A nanobody against a DUF4440 domain-containing protein from Mesorhizobium

Let us begin with a methionine. It sits just past a helix on our target, a DUF4440 domain-containing protein from Mesorhizobium, and nonpolar side chains of the nanobody gather around it. Every structure and binding outcome here is a computer prediction, and none is measured.

The target sequence: MLSGGTQETWVMSVTSDKPEHVATAFANAWNRHDMDEFASLFASDANFVNVVGVWWKNRSEIEAAHRATHDTMFRDSRLEGDISSVVELAPGLASVHYTWTLTGAFAPDGSPAGVRKGILLLIVQEGQSGWRIKVAQNTDIVPGAIAPAGSKG

The starting nanobody: EVQVVESGGGLVQPGGSLRLSCAASGFSWIDNYVWVAWYRQAPGNQHERVAIITSAGSPGYRDSVKGRFTISRDNAKNTGYLQMNSLKSEDTAVYYCATILIGPDGEWDITYYWGQGTQVTVSS

Predicted structure:
Amino acid sequence: MLSGGTQETWVMSVTSDKPEHVATAFANAWNRHDMDEFASLFASDANFVNVVGVWWKNRSEIEAAHRATHDTMFRDSRLEGDISSVVELAPGLASVHYTWTLTGAFAPDGSPAGVRKGILLLIVQEGQSGWRIKVAQNTDIVPGAIAPAGSKG
Amino acid sequence: EVQVVESGGGLVQPGGSLRLSCAASGFSWIDNYVWVAWYRQAPGNQHERVAIITSAGSPGYRDSVKGRFTISRDNAKNTGYLQMNSLKSEDTAVYYCATILIGPDGEWDITYYWGQGTQVTVSS
């Protein structure tokens, strides 16, 4: 036997070498609509808060939510973007900001949804199998607003 | 209180046809955004979506069934249908209907209601 065991020693999504490649892997898994691949990017206890404040407290919840959307409204969607920031917070811990554009989604009635843009924050942690997402927060960019809290009623 | 019941499965020879029905109760398909999807699972395999139809009636199909299967719906009866033509042995599976309630928040307010499944067997 050439190795003492073949248990989980994964190189996650071929991006384990650098923290910013986790954002690229996120987009690639999204675009393949492969929710096993997508979920594998997350630590088992990862937290993800979406654009409307829904809070998923682990990998299983993150996976289930994205299976539902990628079965339905995101099934033909494409996610593209740029890594806007990478900050080393501590050894083996980094933040990554990924500025994205989403096309090809459907509205609840089944009509095409418009183009969306946003910023995904990932807090990623290096482990034995490479970098994984520990915390995610997604935020829609609200078009046309410079002072978005300024509705004076 | 929400019920989803599939029917129409059975044994058929290759090249044959079956029509599956998915009858739902518990909420109105006229008054809500309800999408209907058919999934299938063969032993040892994962579930796979075969067809989906939006509340507006726009269908989508898995590549392996496109041209052979047709999904449709009757909103007044809260019923969906899957017409399966030119059946192949690889179509053998338990078929599950999902009625998918999509709320006003869209992508983040999705609830599935599943039937218990109906067996389709294609063998010579």
């Amino acid at each position: 036997m050439l190795s003492g065991g073949t248990q989980e020693t994964w190189v996650m999504s071929v991006t384990s070498d650098k923290p910013e490649h986790v954002a690229t892997a996120f987009a690639n898994a999204w675009n393949r609509h492969d929710m096993d691949e997508f979920a594998s990017l997350f630590a088992s206890d990862a937290n993800f808060v979406n654009v409307v404040g829904v809070w998923w407290k682990n990998r299983s919840e993150i996976e289930a939510a994205h299976r539902a959307t990628h079965d339905t409204m995101f099934r033909d969607s494409r996610l593209e973007g740029d890594i806007s920031s990478v900050v080393e917070l501590a050894p083996g811990l980094a933040s990554v900001h990924y500025t994205w554009t989403l096309t090809g989604a459907f509205a609840p009635d089944g009509s095409p949804a418009g183009v969306r843009k946003g910023i995904l924050l990932l807090i990623v942690q290096e482990g034995q199998s490479g970098w994984r997402i520990k915390v995610a927060q997604n935020t829609d960019i609200v078009p046309g607003a410079i002072a978005p809290a300024g509705s004076k009623g | 209180e929400v019920q989803v019941v599939e029917s129409g499965g059975g044994l058929v020879q290759p090249g044959g046809s079956l029509r599956l029905s998915c009858a739902a109760s518990g909420f109105s398909w006229i008054d809500n955004y309800v999408w209907v999807a058919w999934y299938r699972q063969a032993p040892g395999n994962q579930h796979e979506r075969v067809a989906i139809i939006t509340s507006a009636g726009s269908p989508g199909y898995r590549d392996s069934v496109k041209g052979r299967f047709t999904i449709s719906r009757d909103n007044a009866k809260n019923t969906g249908y899957l017409q399966m033509n030119s059946l192949k042995s690889e179509d053998t599976a338990v078929y599950y209907c999902a009625t998918i309630l999509i709320g006003p928040d869209g992508e983040w307010d999705i609830t599935y209601y599943w039937g218990q499944g109906t067996q389709v067997t294609v063998s010579s």

Numbering runs sequentially along each chain, with no antibody scheme, and residues are the nanobody's unless I assign them to the target. Our methionine is target M73, flanked by the target's A65–D71 helix and F106–S111 loop.

1. The A56H mutant, altered in CDR2, should bind the target far less avidly than the start, by our prediction. The alanine's backbone hydrogen-bonds to that of target D109, whereas the mutant cannot be placed reliably. Perhaps the ring fits poorly here, though the contacts do not establish that. We keep the start.

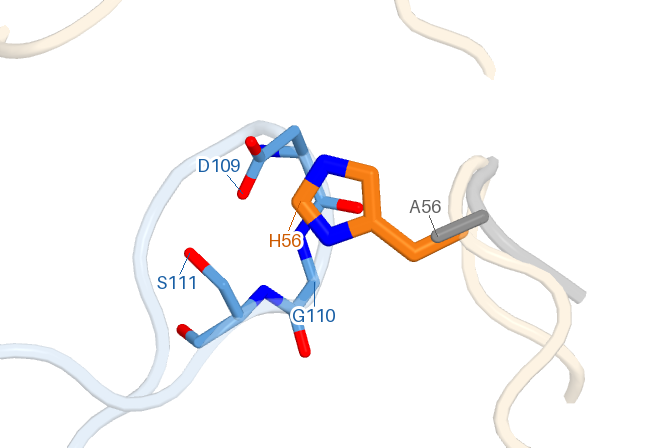
A56H overlaid on the earlier pose, with the old side chain gray, the new one orange, and target D109, G110 and S111 blue. Throughout, dashed lines are the polar contacts of just the one model drawn; the text follows the consensus of the predictions, so the two can differ.

2. Our calculations indicate that W35Y in CDR1, with I110L in CDR3, strongly disfavors complex formation. W35 spans target T72, M73, F106, P108 and G110 and hydrogen-bonds to the target P108 backbone, while I110 covers target A68, T69 and M73. No dependable complex emerges. Tyrosine may be too small for that span, but either substitution could be responsible.

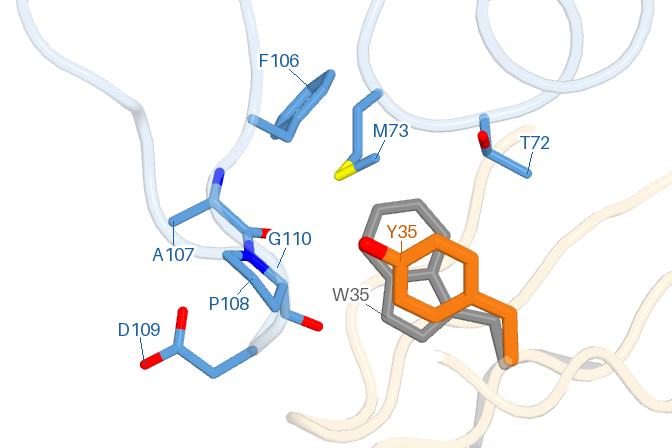
W35Y overlaid on the earlier pose, near target T72, M73, F106 and P108.

3. Grafting W35R and the CDR3 substitution G103L onto the start greatly loosens its predicted grip. The binding geometry becomes uncertain. G103 only grazes target P108, so I suspect the exchange of a broad indole for a flexible, charged chain, although leucine could also disturb its own loop.

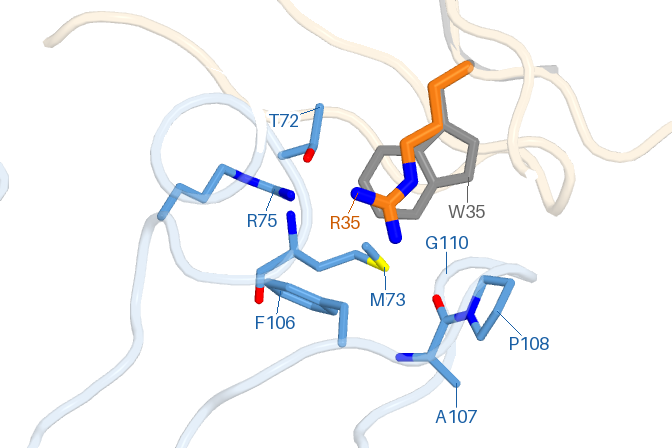
W35R overlaid on the earlier pose, near target M73, R75 and P108.

4. Basically, I52N in CDR2 with E107D in CDR3 pushes predicted binding upward. Where isoleucine rests against target T72 and R75, asparagine hydrogen-bonds to target R75 and the target D71 backbone, and neighboring CDR2 residues gain contacts. The shorter D107 trades target M73, F74 and a salt bridge with target R116 for target T69. A better polar match at 52 is plausible, but unproven. Both substitutions go forward.

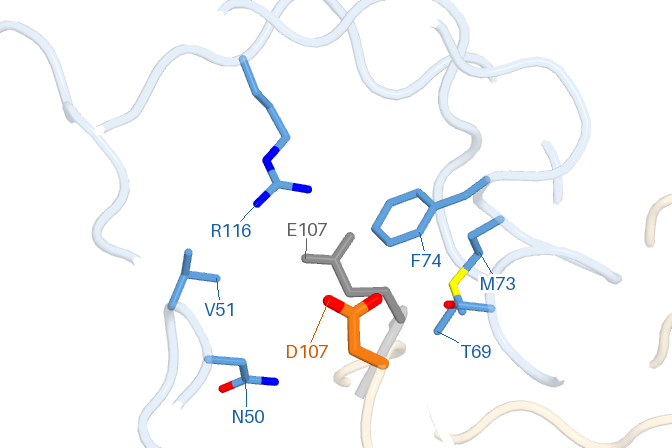
E107D with target T69, M73, F74 and R116.

5. The W35Q and S55Y mutant is expected to bind far less avidly than the best design so far. Glutamine removes the aromatic surface at 35, and tyrosine replaces a CDR2 serine that hydrogen-bonds to the backbone of target P108, D109 and G110. The model finds no convincing arrangement. Losing the tryptophan is again a suspect, and again it has company.

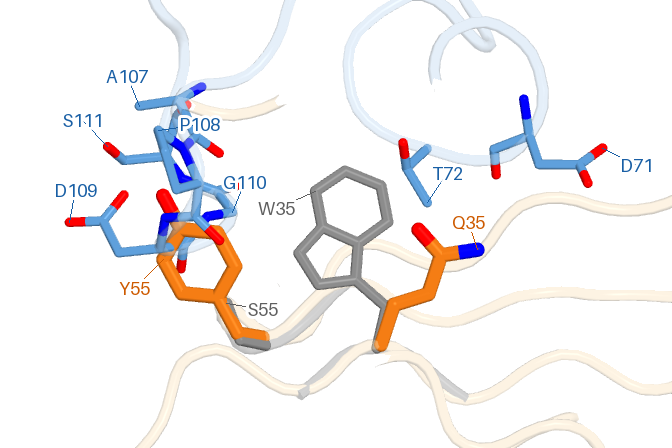
W35Q and S55Y overlaid on the earlier pose, near target T72, P108, D109 and G110.

6. Our calculations indicate that A56R is roughly neutral toward complex formation. The backbone hydrogen bond to target D109 goes, but arginine lies along target D109, G110 and S111, which may compensate. So a large side chain can fit here, at least in this background. We stay with alanine.

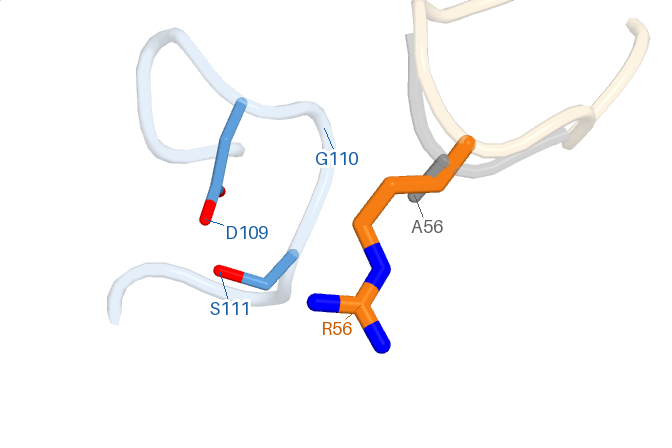
A56R beside target D109, G110 and S111.

7. Grafting Y33P in CDR1 and G60S in CDR2 onto the best design so far loosens its modelled grip. Tyrosine leans on target P108 and D109, but proline reaches only the former. Position 60 merely brushes target R75 either way. Lost ring surface or a constrained backbone at 33 seems the likelier cause, and we keep neither substitution.

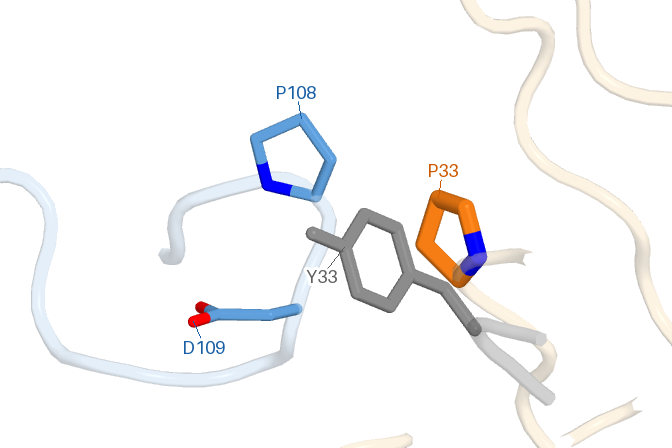
Y33P beside target P108 and D109.

8. Basically, G106N in CDR3 pushes computed binding upward. The glycine skims target M73 and P108, yet asparagine makes no lasting contact at all. Its neighbor D107 now settles against those same residues, so the benefit may be indirect, through the shape of the loop. We carry N106 forward.

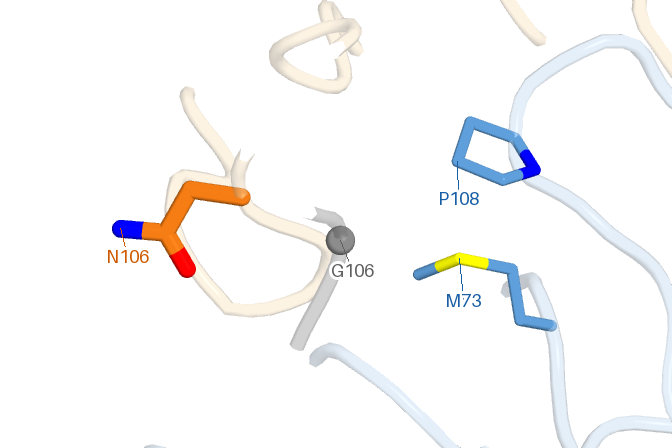
G106N near target M73 and P108.

9. The N52D and I102V mutant is predicted to bind far less avidly than the best design so far. Aspartate forms a salt bridge with target R75 but, lacking asparagine's amide donor, has no bond to the target D71 backbone. In CDR3, the smaller valine holds target M73 and P108 but lets go of target T72. These losses may together outweigh the charge pairing.

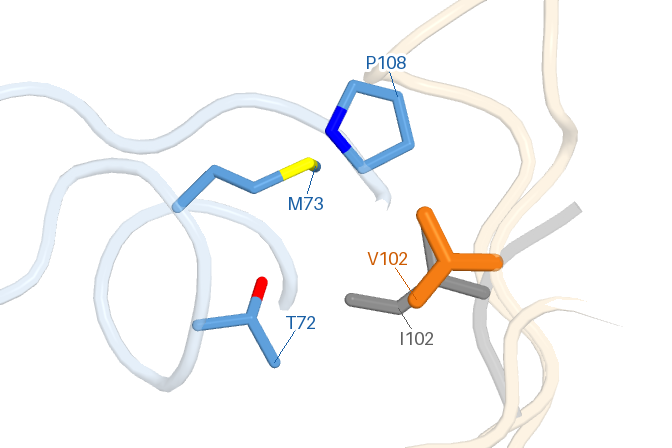
I102V with target T72, M73 and P108.

10. Our calculations indicate that N52G with I110L strongly disfavors complex formation. Glycine has no side chain to bond with target D71 or R75, and leucine shifts the branch point of a residue facing target A68, T69 and M73. Without a trustworthy structure, we cannot divide the blame, though I110L also features in candidate 2.

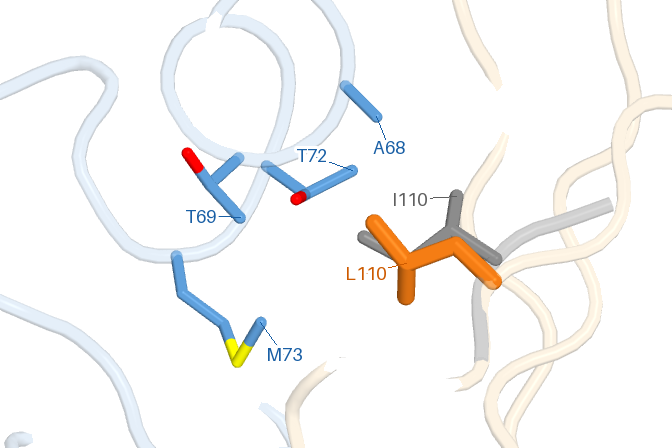
I110L with target A68, T69, T72 and M73.

11. Grafting S55K and D107E onto the best design so far improves its predicted grip. Lysine gives up serine's hydrogen bonds to the target backbone and lies against target D109. Opposite charges may help, although no salt bridge appears. The restored glutamate keeps target M73 and loses target P108, so contacts alone do not explain the gain. We adopt both.

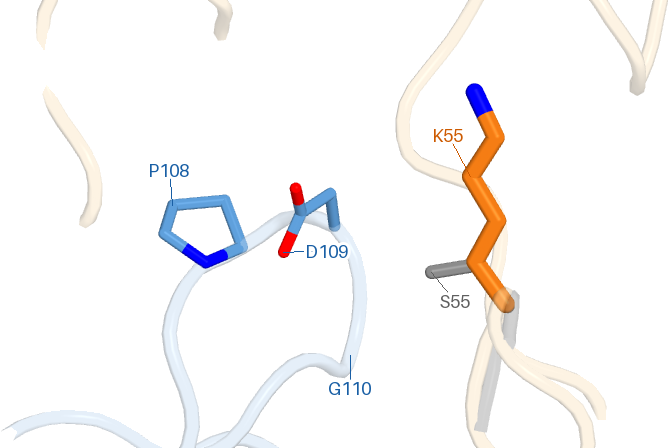
S55K beside target P108, D109 and G110.

12. Basically, Y33F with I110Y pushes predicted binding sharply downward. Phenylalanine preserves the contacts with target P108 and D109. Y110, however, retains target A68 while losing target T69, and Y112 no longer rests against target D71. My inference is that a bulky ring at 110 sits badly on the helix, though the missing hydroxyl at 33 could matter too.

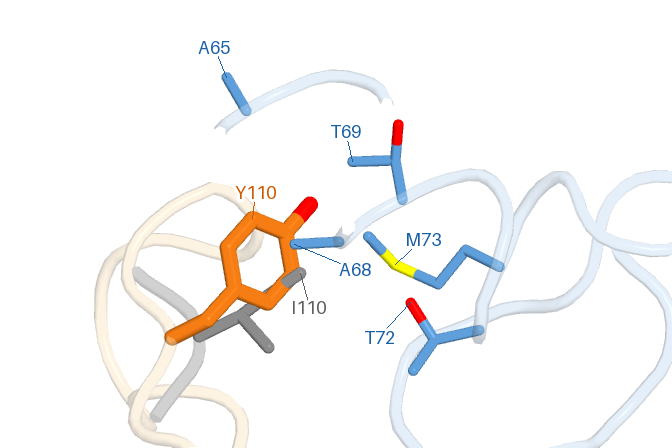
I110Y with target A65, A68, T69 and M73.

13. The N52D and A56T mutant is expected to bind less avidly than the best design so far. Threonine still hydrogen-bonds to the target D109 backbone but loses touch with target G110. Aspartate again gains the salt bridge to target R75 and forfeits the bond to target D71, while T54 again leaves target F106. That repetition suggests, without isolating it, that the neutral amide suits this spot better.

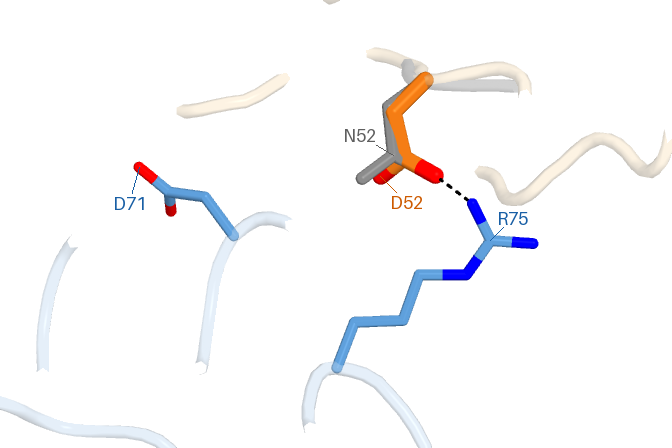
N52D with target D71 and R75.

14. Our calculations indicate that N52S with E107I is about neutral toward complex formation. Serine keeps a hydrogen bond to target R75 but none to target D71, while isoleucine holds target M73 and adds target P108. Each change may be harmless, or a loss and a gain may cancel. The best design so far stands.

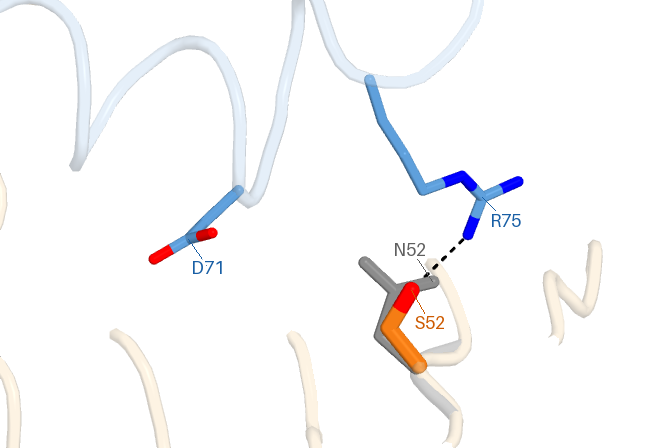
N52S with target D71 and R75.

15. Grafting T54Y in CDR2 and I110W onto the best design so far greatly loosens its computed grip. T54 sits against target F106, and I110 against target A68 and T69. With large rings at both positions, the model cannot settle on a binding mode. Crowding at either is a reasonable guess.

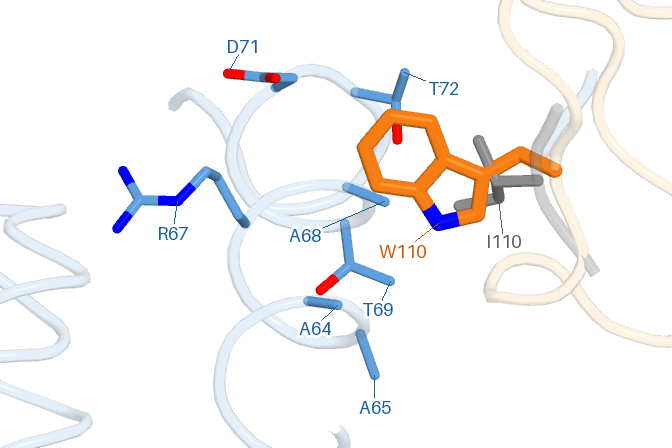
I110W overlaid on the earlier pose, near target A65, A68, T69 and T72.

The best design overall is candidate 11, predicted to bind far better than the start. It carries I52N, S55K and G106N, with position 107 back at glutamate.

Its sequence: EVQVVESGGGLVQPGGSLRLSCAASGFSWIDNYVWVAWYRQAPGNQHERVANITKAGSPGYRDSVKGRFTISRDNAKNTGYLQMNSLKSEDTAVYYCATILIGPDNEWDITYYWGQGTQVTVSS

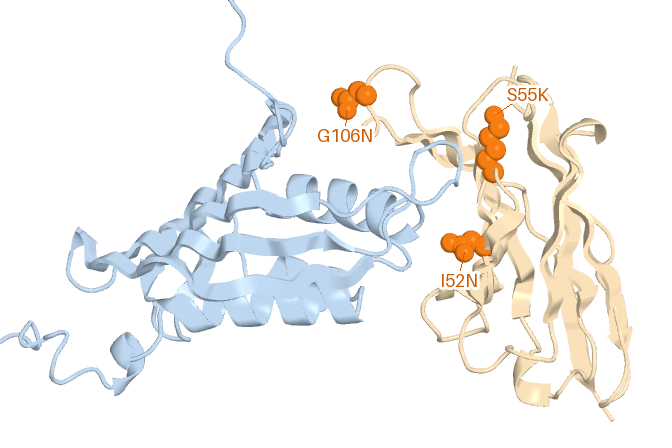
The whole final complex, with the target pale blue, the nanobody pale orange, and side chains that differ from the start as orange spheres.

So what does this target want? The predictions favor a nonpolar center, with W35, I100 and I102 around target T72 and M73, W108 reaching target W56 and F74, and I110 on the helix. They favor an aromatic ring at 33 against target P108, and polar partners for the target's charges: Y39, R49 and Y112 engage target D71, and a neutral hydrogen-bonding residue at 52, asparagine in the best design, engages target R75.

At the edges, the predictions favor asparagine over glycine at 106, accommodate lysine at 55, and tolerate several side chains at 107. They argue against histidine at 56. With the caution that these changes come only in pairs, they also argue against replacing W35 or I110, shortening I102, and placing proline at 33, aspartate or glycine at 52, or tyrosine at 54.